Q: The target is the putative nitroreductase TM1586 domain-containing protein.

Target sequence: MDILTAMKERHSVRSYTDKKISSEIQCELRKTIDECNNEGNMNIQLCVDEPNAFSGKMAHYGNFKNVKNYIAIIGKKGDNLDERCGYYGEKIVLKAAQLGLNTCWVALTYSKSKVKCTVNRDEKLVCVIAIGYGETSGISRKTKTIEELSSVEGEMPEWFRKGMEAAQLAPTAVNQQKFNIILKGNEVKAKALMAFYSKVDLGIVKYHFEIGAGSNGWHWAE

Starting minibinder: NDEEGKKVVEEIKENFPIMSLKEFKKYLRELLKKYPNDPVLREIVKALLAFFDGKGNAPDYDII

Here is the predicted structure of the unmutated complex.
Amino acid sequence: MDILTAMKERHSVRSYTDKKISSEIQCELRKTIDECNNEGNMNIQLCVDEPNAFSGKMAHYGNFKNVKNYIAIIGKKGDNLDERCGYYGEKIVLKAAQLGLNTCWVALTYSKSKVKCTVNRDEKLVCVIAIGYGETSGISRKTKTIEELSSVEGEMPEWFRKGMEAAQLAPTAVNQQKFNIILKGNEVKAKALMAFYSKVDLGIVKYHFEIGAGSNGWHWAE
Amino acid sequence: NDEEGKKVVEEIKENFPIMSLKEFKKYLRELLKKYPNDPVLREIVKALLAFFDGKGNAPDYDII
Repeated sequence: MDILTAMKERHSVRSYTDKKISSEIQCELRKTIDECNNEGNMNIQLCVDEPNAFSGKMAHYGNFKNVKNYIAIIGKKGDNLDERCGYYGEKIVLKAAQLGLNTCWVALTYSKSKVKCTVNRDEKLVCVIAIGYGETSGISRKTKTIEELSSVEGEMPEWFRKGMEAAQLAPTAVNQQKFNIILKGNEVKAKALMAFYSKVDLGIVKYHFEIGAGSNGWHWAE
Repeated sequence: NDEEGKKVVEEIKENFPIMSLKEFKKYLRELLKKYPNDPVLREIVKALLAFFDGKGNAPDYDII
């Protein structure tokens, strides 16, 4: 499955079967996690066969059922941590989709104190990602138009439109899509609007945009 | 008001794990009363209320 197909088929899944993640797939996930940790200076950790983080009242409120595996998104406190969490977490989410797994980003509705992970003194557990084989593949949700999500002077280049098509597919907190992607010349600026978890959203959106737009002929603004 | 909105979002995140669901929904409704003229914040709070009220099969929310 190519990554653009993975983007279109990825949905948030909250109910999981008992099917275990094979050792081969776990190896592929850990390889991607290691790459993300090195590139992003993160401490992302995969936890398998661990039901306690999602077996309590918090997970019940999130309508989670039978979550036994999750990715703990951890990094060093400081500026840009939330955006790095979104960017690298979504890289892993789309890899998981390519491997035939289902996922759900989780901000509030898990038992944070029961997450089986190592958090160093200067680090923060930002959120987790539920992962496994879903009871369903999930469903699509409404999306804002490219025109609502972007700002371009003049005619929109095709590469930018492809970036925006991918950005539309990014999961965002409460389906809010509170971001704007701005093109000036060959410079692209991603702006988080004021909303719940919008800096994490922005990281997710930026990864999607990069995949859709490709890597040549433009760059992110500071 | 961007700073006030950010403070309210952080407050929501802090209160969720320490309140019962009934208390948390009541808190969210009080936020709607306190901020009648903030459409961004009201959209967030209404989405959370719809999710936790279980009104039918509420839309599949990415990230909660």

A: Every structure and binding effect discussed here is a computed prediction, and none has been measured.

Q: What happens when the binder changes Lys6 to Ala, Lys13 to Ala, Glu43 to Asp and Tyr61 to Trp?

A: Predicted affinity is lower. Originally the lysines lie against target Met194, Phe196 and Tyr197, Glu43 pairs with target Lys178, and Tyr61 touches target Arg14 and Val174. Shorter side chains may sacrifice contact, but the variant cannot be placed reliably.

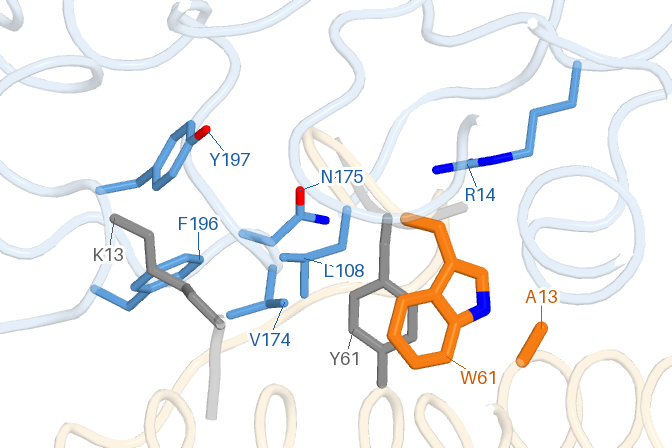
Tyr61 to Trp and Lys13 to Ala near target Arg14, Val174 and Phe196, with old side chains gray, new ones orange and target residues blue. Throughout, dashed lines are the polar contacts of just the one model drawn; the text goes by what most predictions agree on, which may be fewer bonds.

Q: And Glu43 to Trp alone?

A: This design is inferior by the score. Tryptophan cannot keep the salt bridge from helix 3 to target Lys178, a plausible cost, though its position is uncertain.

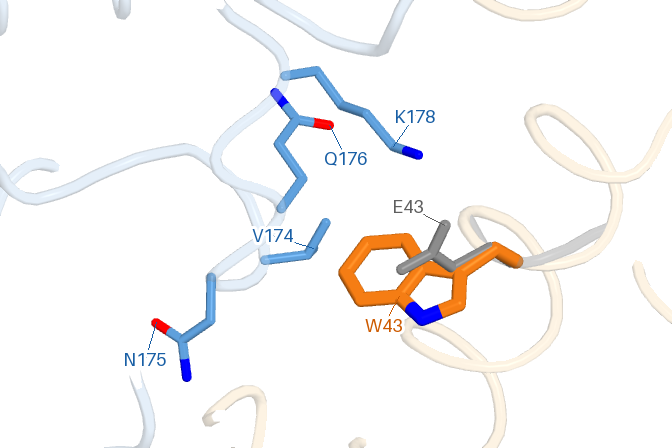
Glu43 to Trp, overlaid on the earlier pose, near target Lys178.

Q: What about Ile44 to Thr, next along that helix?

A: The predicted effect is positive, making this the incumbent. Isoleucine rests against target Ala195, whereas threonine touches target Phe196 and hydrogen-bonds to Gln176. A small hydroxyl-bearing side chain seems to suit this partly polar spot.

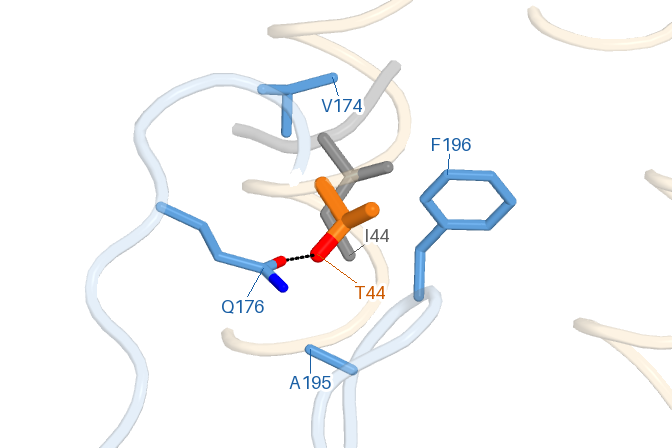
Ile44 to Thr beside target Gln176, Ala195 and Phe196.

Q: How do Pro17 to Met, Glu43 to Tyr, Ala47 to Glu and Phe51 to Leu fare?

A: Predicted affinity is far lower. No dependable structure emerges, but the charge pairing with target Lys178 is removed, and an acid replaces the alanine against nonpolar target Val174. Either could hurt, as could the changes beside target Met58 and Gly62.

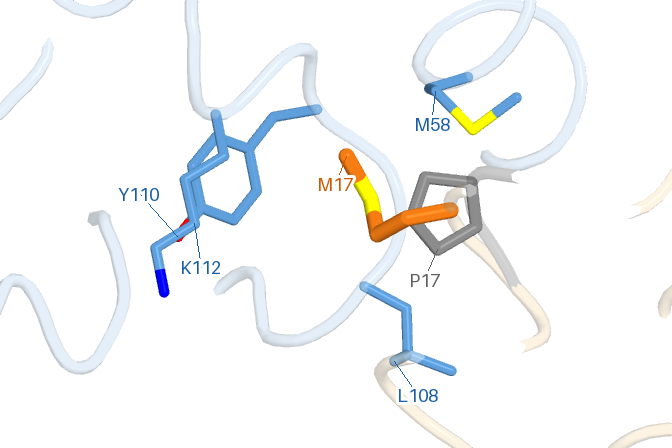
Pro17 to Met, overlaid on the earlier pose, near target Met58 and Leu108.

Q: What of Phe51 to Val, Asp62 to Glu and Ile63 to Val?

A: The design is far inferior by the score. In the incumbent's tail, Asp62 bonds to target Ser12 and Arg141, while Ile63 nestles against target Trp105 and Pro171. Lengthening the acid and shrinking two hydrophobic residues may spoil the fit, though the new arrangement is unresolved.

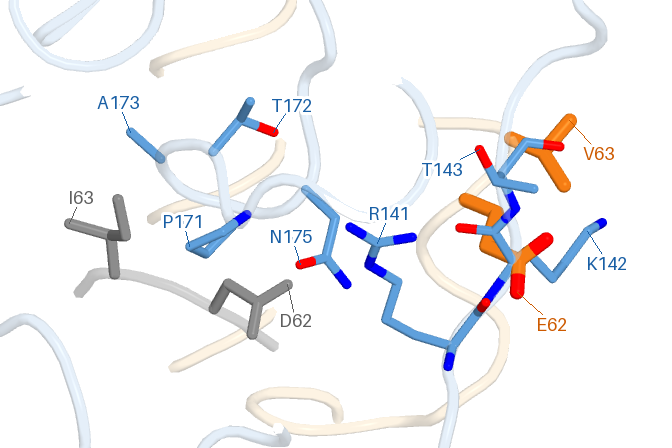
Asp62 to Glu and Ile63 to Val, overlaid on the earlier pose, near target Arg141 and Pro171.

Q: And Ile63 to Tyr?

A: Predicted affinity is about the same, so the incumbent stays. Tyrosine keeps isoleucine's contacts, reaches target Ala107 and Tyr197, and hydrogen-bonds to target Asp201. The pocket apparently accepts a ring, but the added contacts bring no clear gain.

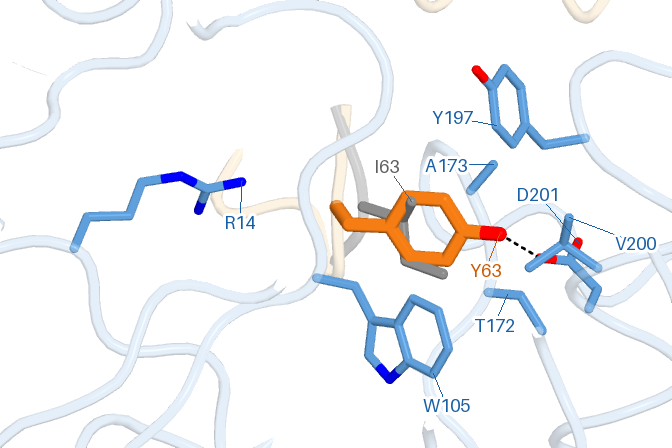
Ile63 to Tyr among target Trp105, Tyr197 and Asp201.

Q: What follows from Asp2 to Tyr, Asp53 to Ser and Asp60 to Glu?

A: This design is superior by the score, and all three changes carry forward. Tyr2 adds target Lys199 to its contact with Met194, and the longer Glu60 reaches target Arg141 as well as Ile139. Position 53 makes no lasting contact either way. Extra reach may help, but no change is isolated.

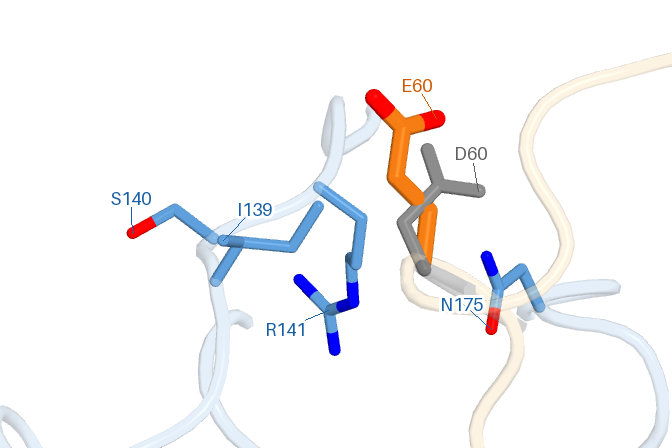
Asp60 to Glu beside target Ile139 and Arg141.

Q: How about Ala47 to Val, Phe52 to Trp and Ala58 to Asp?

A: The predicted effect is strongly negative. Val47 still meets target Val174, and Asp58 only grazes target Arg141. Trp52 hydrogen-bonds to the backbone of target Tyr61 but leaves Thr109, while binder Phe16 loses target Leu108 and Thr109. Added bulk may disturb this patch.

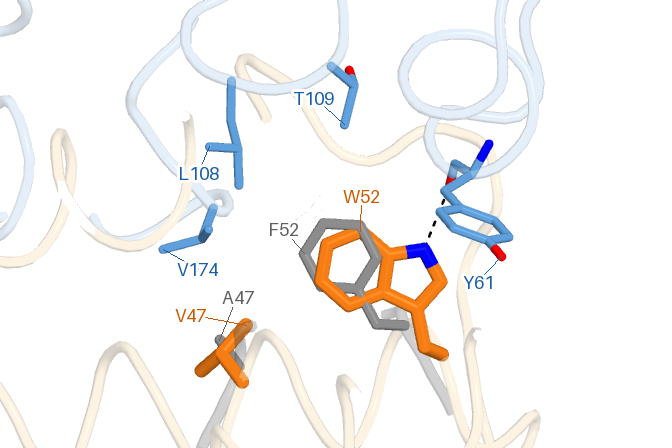
Phe52 to Trp and Ala47 to Val near target Tyr61, Thr109 and Val174.

Q: And Phe16 to Ile, Glu43 to Asp and Ile64 to Met?

A: Predicted affinity is much lower. Without its ring, position 16 in helix 1 loses target Tyr61 and Thr109. Asp43 keeps the salt bridge and Met64 still bonds to the target backbone, so lost aromatic packing is one possible cause.

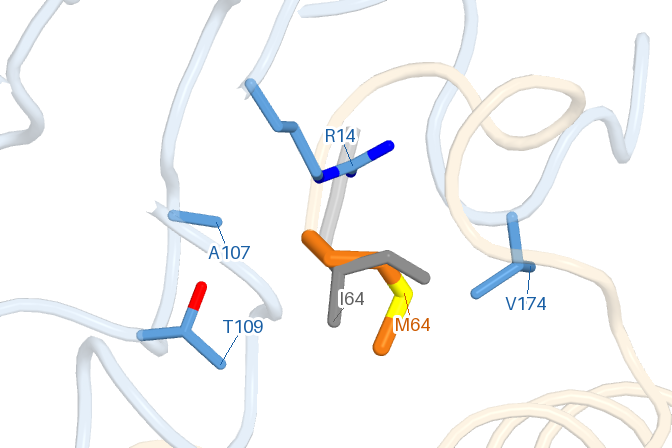
Ile64 to Met near target Ala107, Thr109 and Val174.

Q: What do Leu21 to Tyr and Asp62 to Tyr do?

A: By the score, the result is far inferior. Position 21 stays against target Tyr61, but position 62 gives up salt bridges to target Arg10 and Arg141 and a hydrogen bond to Ser12. This suggests the arginines need an acid nearby.

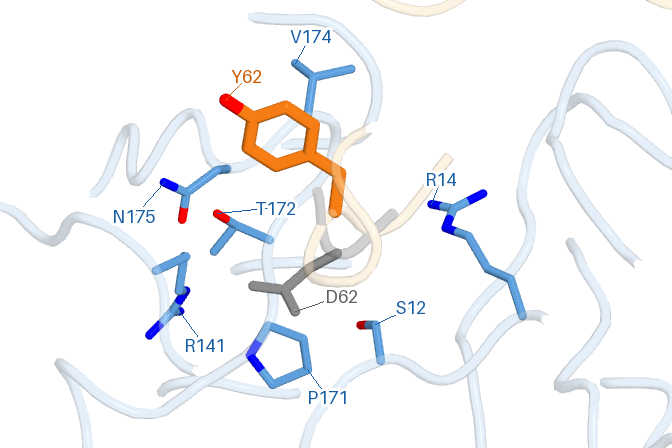
Asp62 to Tyr among target Ser12, Arg14 and Arg141.

Q: What about Val40 to Ala with Tyr61 to Asp?

A: Predicted affinity is higher, and this becomes the incumbent. Binder position 61 trades contacts with target Arg14 and Val174 for salt bridges to Arg10 and Arg141 and a hydrogen bond to the Ser12 backbone. Ala40 loses target Lys178 and Leu193. Charge matching plausibly helps, although the changes come together.

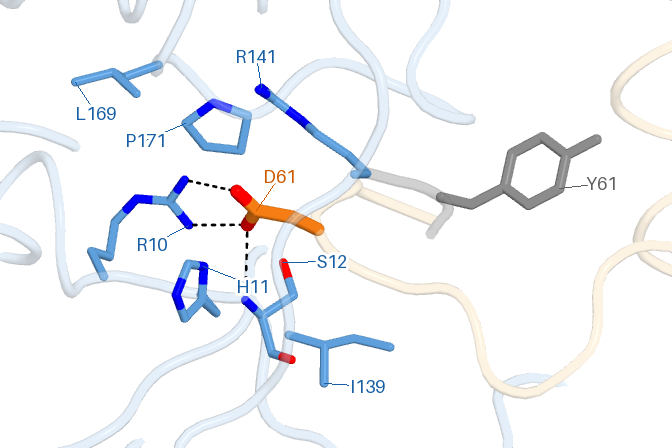
Tyr61 to Asp near target Arg10 and Arg141, with the old binder overlaid on the new pose.

Q: How do Thr44 to Ile, Gly56 to Arg, Ile63 to Leu and Ile64 to Asn turn out?

A: Their predicted effect is large and negative. They remove the hydroxyl at 44, add charge at a loop position without stable contact, and alter the residues paired with the target backbone around Val174 and Thr109. Lacking a trustworthy structure, the cause stays open.

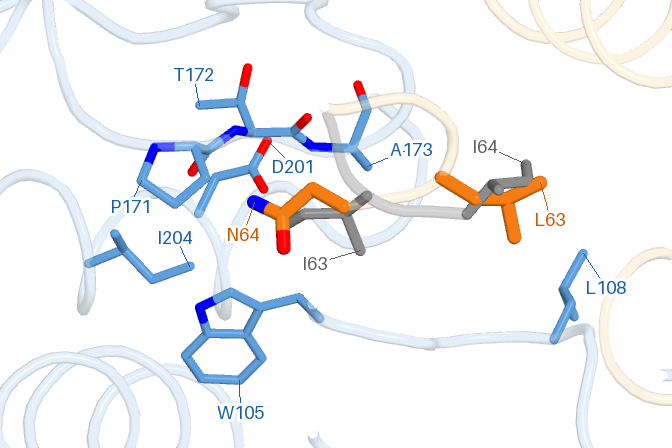
Ile63 to Leu and Ile64 to Asn near target Trp105, Leu108 and Pro171.

Q: And Pro59 to Glu?

A: The predicted effect is roughly neutral, and proline stays. Glu59 takes over the contact with target Ile139 from binder Glu60, which inherits proline's backbone hydrogen bond to target Arg14. The exchange appears even.

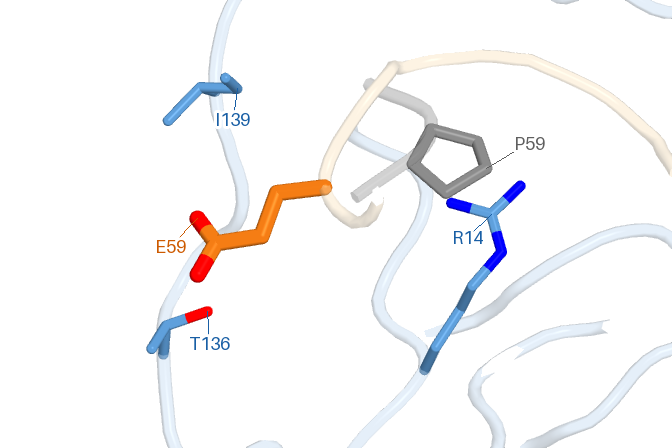
Pro59 to Glu near target Arg14 and Ile139, with the old binder overlaid on the new pose.

Q: What if Pro59 to Glu comes with Ile63 to Tyr and Ile64 to Val?

A: That combination is superior by the score and becomes the incumbent. Glu59 again meets target Ile139, and Tyr63 bonds to target Asp201. Val64 adds target Leu108 to the backbone pairing with Ala107 and Thr109. The first two changes are neutral separately, so the smaller valine may seat the tail better, but it is never tested alone.

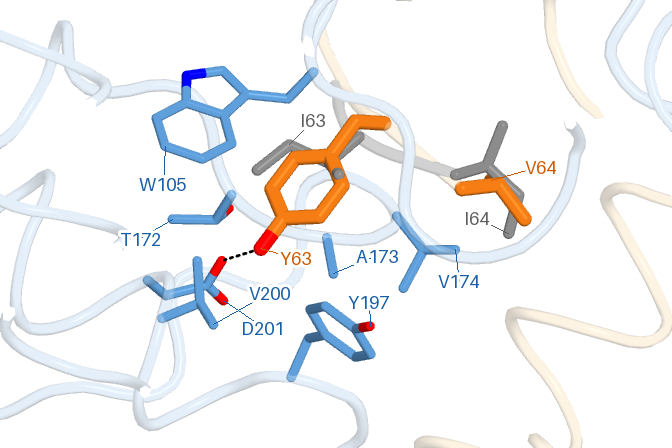
Ile63 to Tyr and Ile64 to Val near target Trp105, Val174 and Asp201.

Q: What comes of Leu21 to Phe, Leu41 to Ser and Val64 to Ile?

A: Predicted affinity is far lower. Phe21 still touches target Tyr61, but Ser41 loses target Met194, and Ile64 loses backbone bonds to target Ala107 and Leu108. Poorer hydrophobic packing and a looser tail may both contribute.

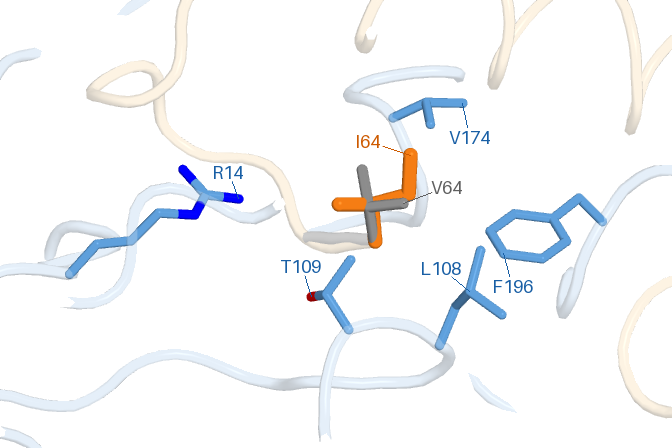
Val64 to Ile near target Leu108, Thr109 and Phe196.

Q: And Leu21 to Ala by itself?

A: The predicted effect is negative. This helix 2 position still touches target Tyr61, but binder Phe16 no longer does. Leucine's bulk probably supports the packing around that ring.

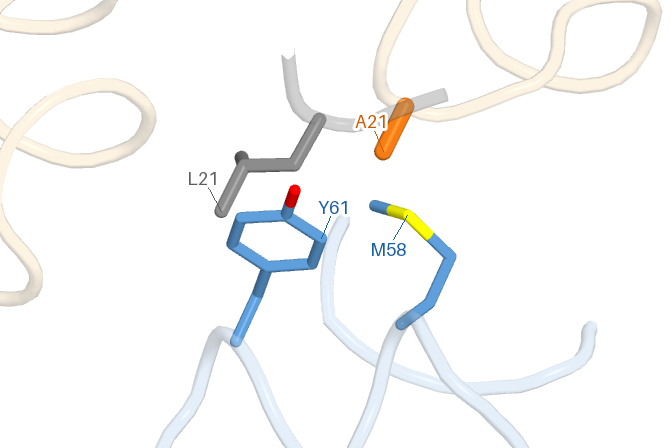
Leu21 to Ala beside target Met58 and Tyr61.

Q: How about Lys6 to Glu, Pro17 to Tyr, Ala58 to Pro and Asp62 to Thr?

A: Predicted affinity is higher, and all four are kept. Glu6 pairs with target Lys199, where lysine puts like charges close. Pro17 only brushes target Met58, whereas Tyr17 lies against Met58, Leu108 and Lys112 and hydrogen-bonds to the nearby backbone. Pro58 firms up glancing contacts with target Arg14 and Asn63.

Thr62 exchanges a salt bridge with target Arg14 for hydrogen bonds to the backbone of Thr172, Val174 and Asn175. The acid may be dispensable here because binder Asp61 now serves target Arg10 and Arg141. No single change can take the credit.

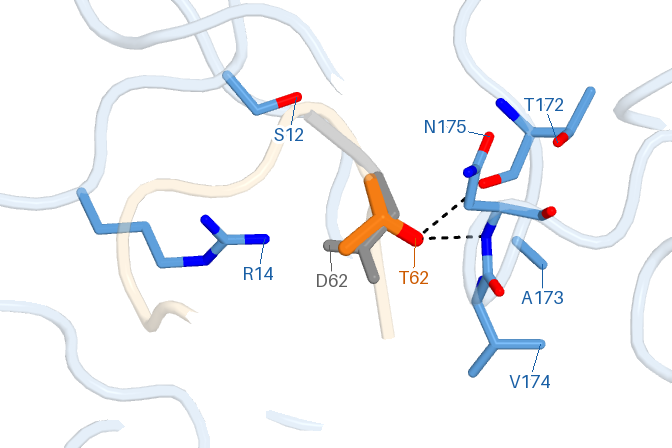
Asp62 to Thr among target Arg14, Thr172, Val174 and Asn175.

Q: Which design is best overall?

A: This latest incumbent, far superior to the start by the score: NYEEGEKVVEEIKENFYIMSLKEFKKYLRELLKKYPNDPALRETVKALLAFFSGKGNPEEDTYV

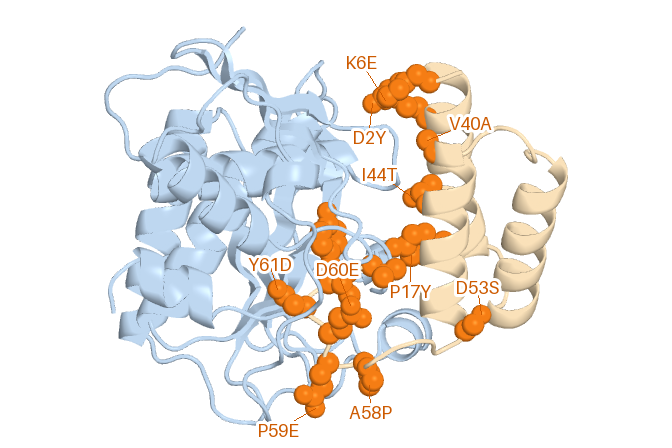
The final complex, with the target pale blue, the binder pale orange and side chains that differ from the start as orange spheres.

Q: What does this target want from a binder?

A: The predictions favor a closely fitted tail: an acid at 61 for target Arg10 and Arg141, a small polar residue at 62, tyrosine or isoleucine at 63 beside target Trp105, and a compact valine at 64 pairing with the target backbone.

On the binder's helices, they favor aromatic residues at 16, 17 and 52 and leucine at 21 around target Met58, Tyr61, Leu108 and Thr109. They also favor threonine at 44, and acids at 6 and 43 facing target Lys199 and Lys178.

They disfavor leaving the target arginines without an acid, removing the charge at 43, or trimming 21 to alanine. Designs with extra bulk at 47 and 52 also fare poorly, although that lesson, like many here, rests on changes made together.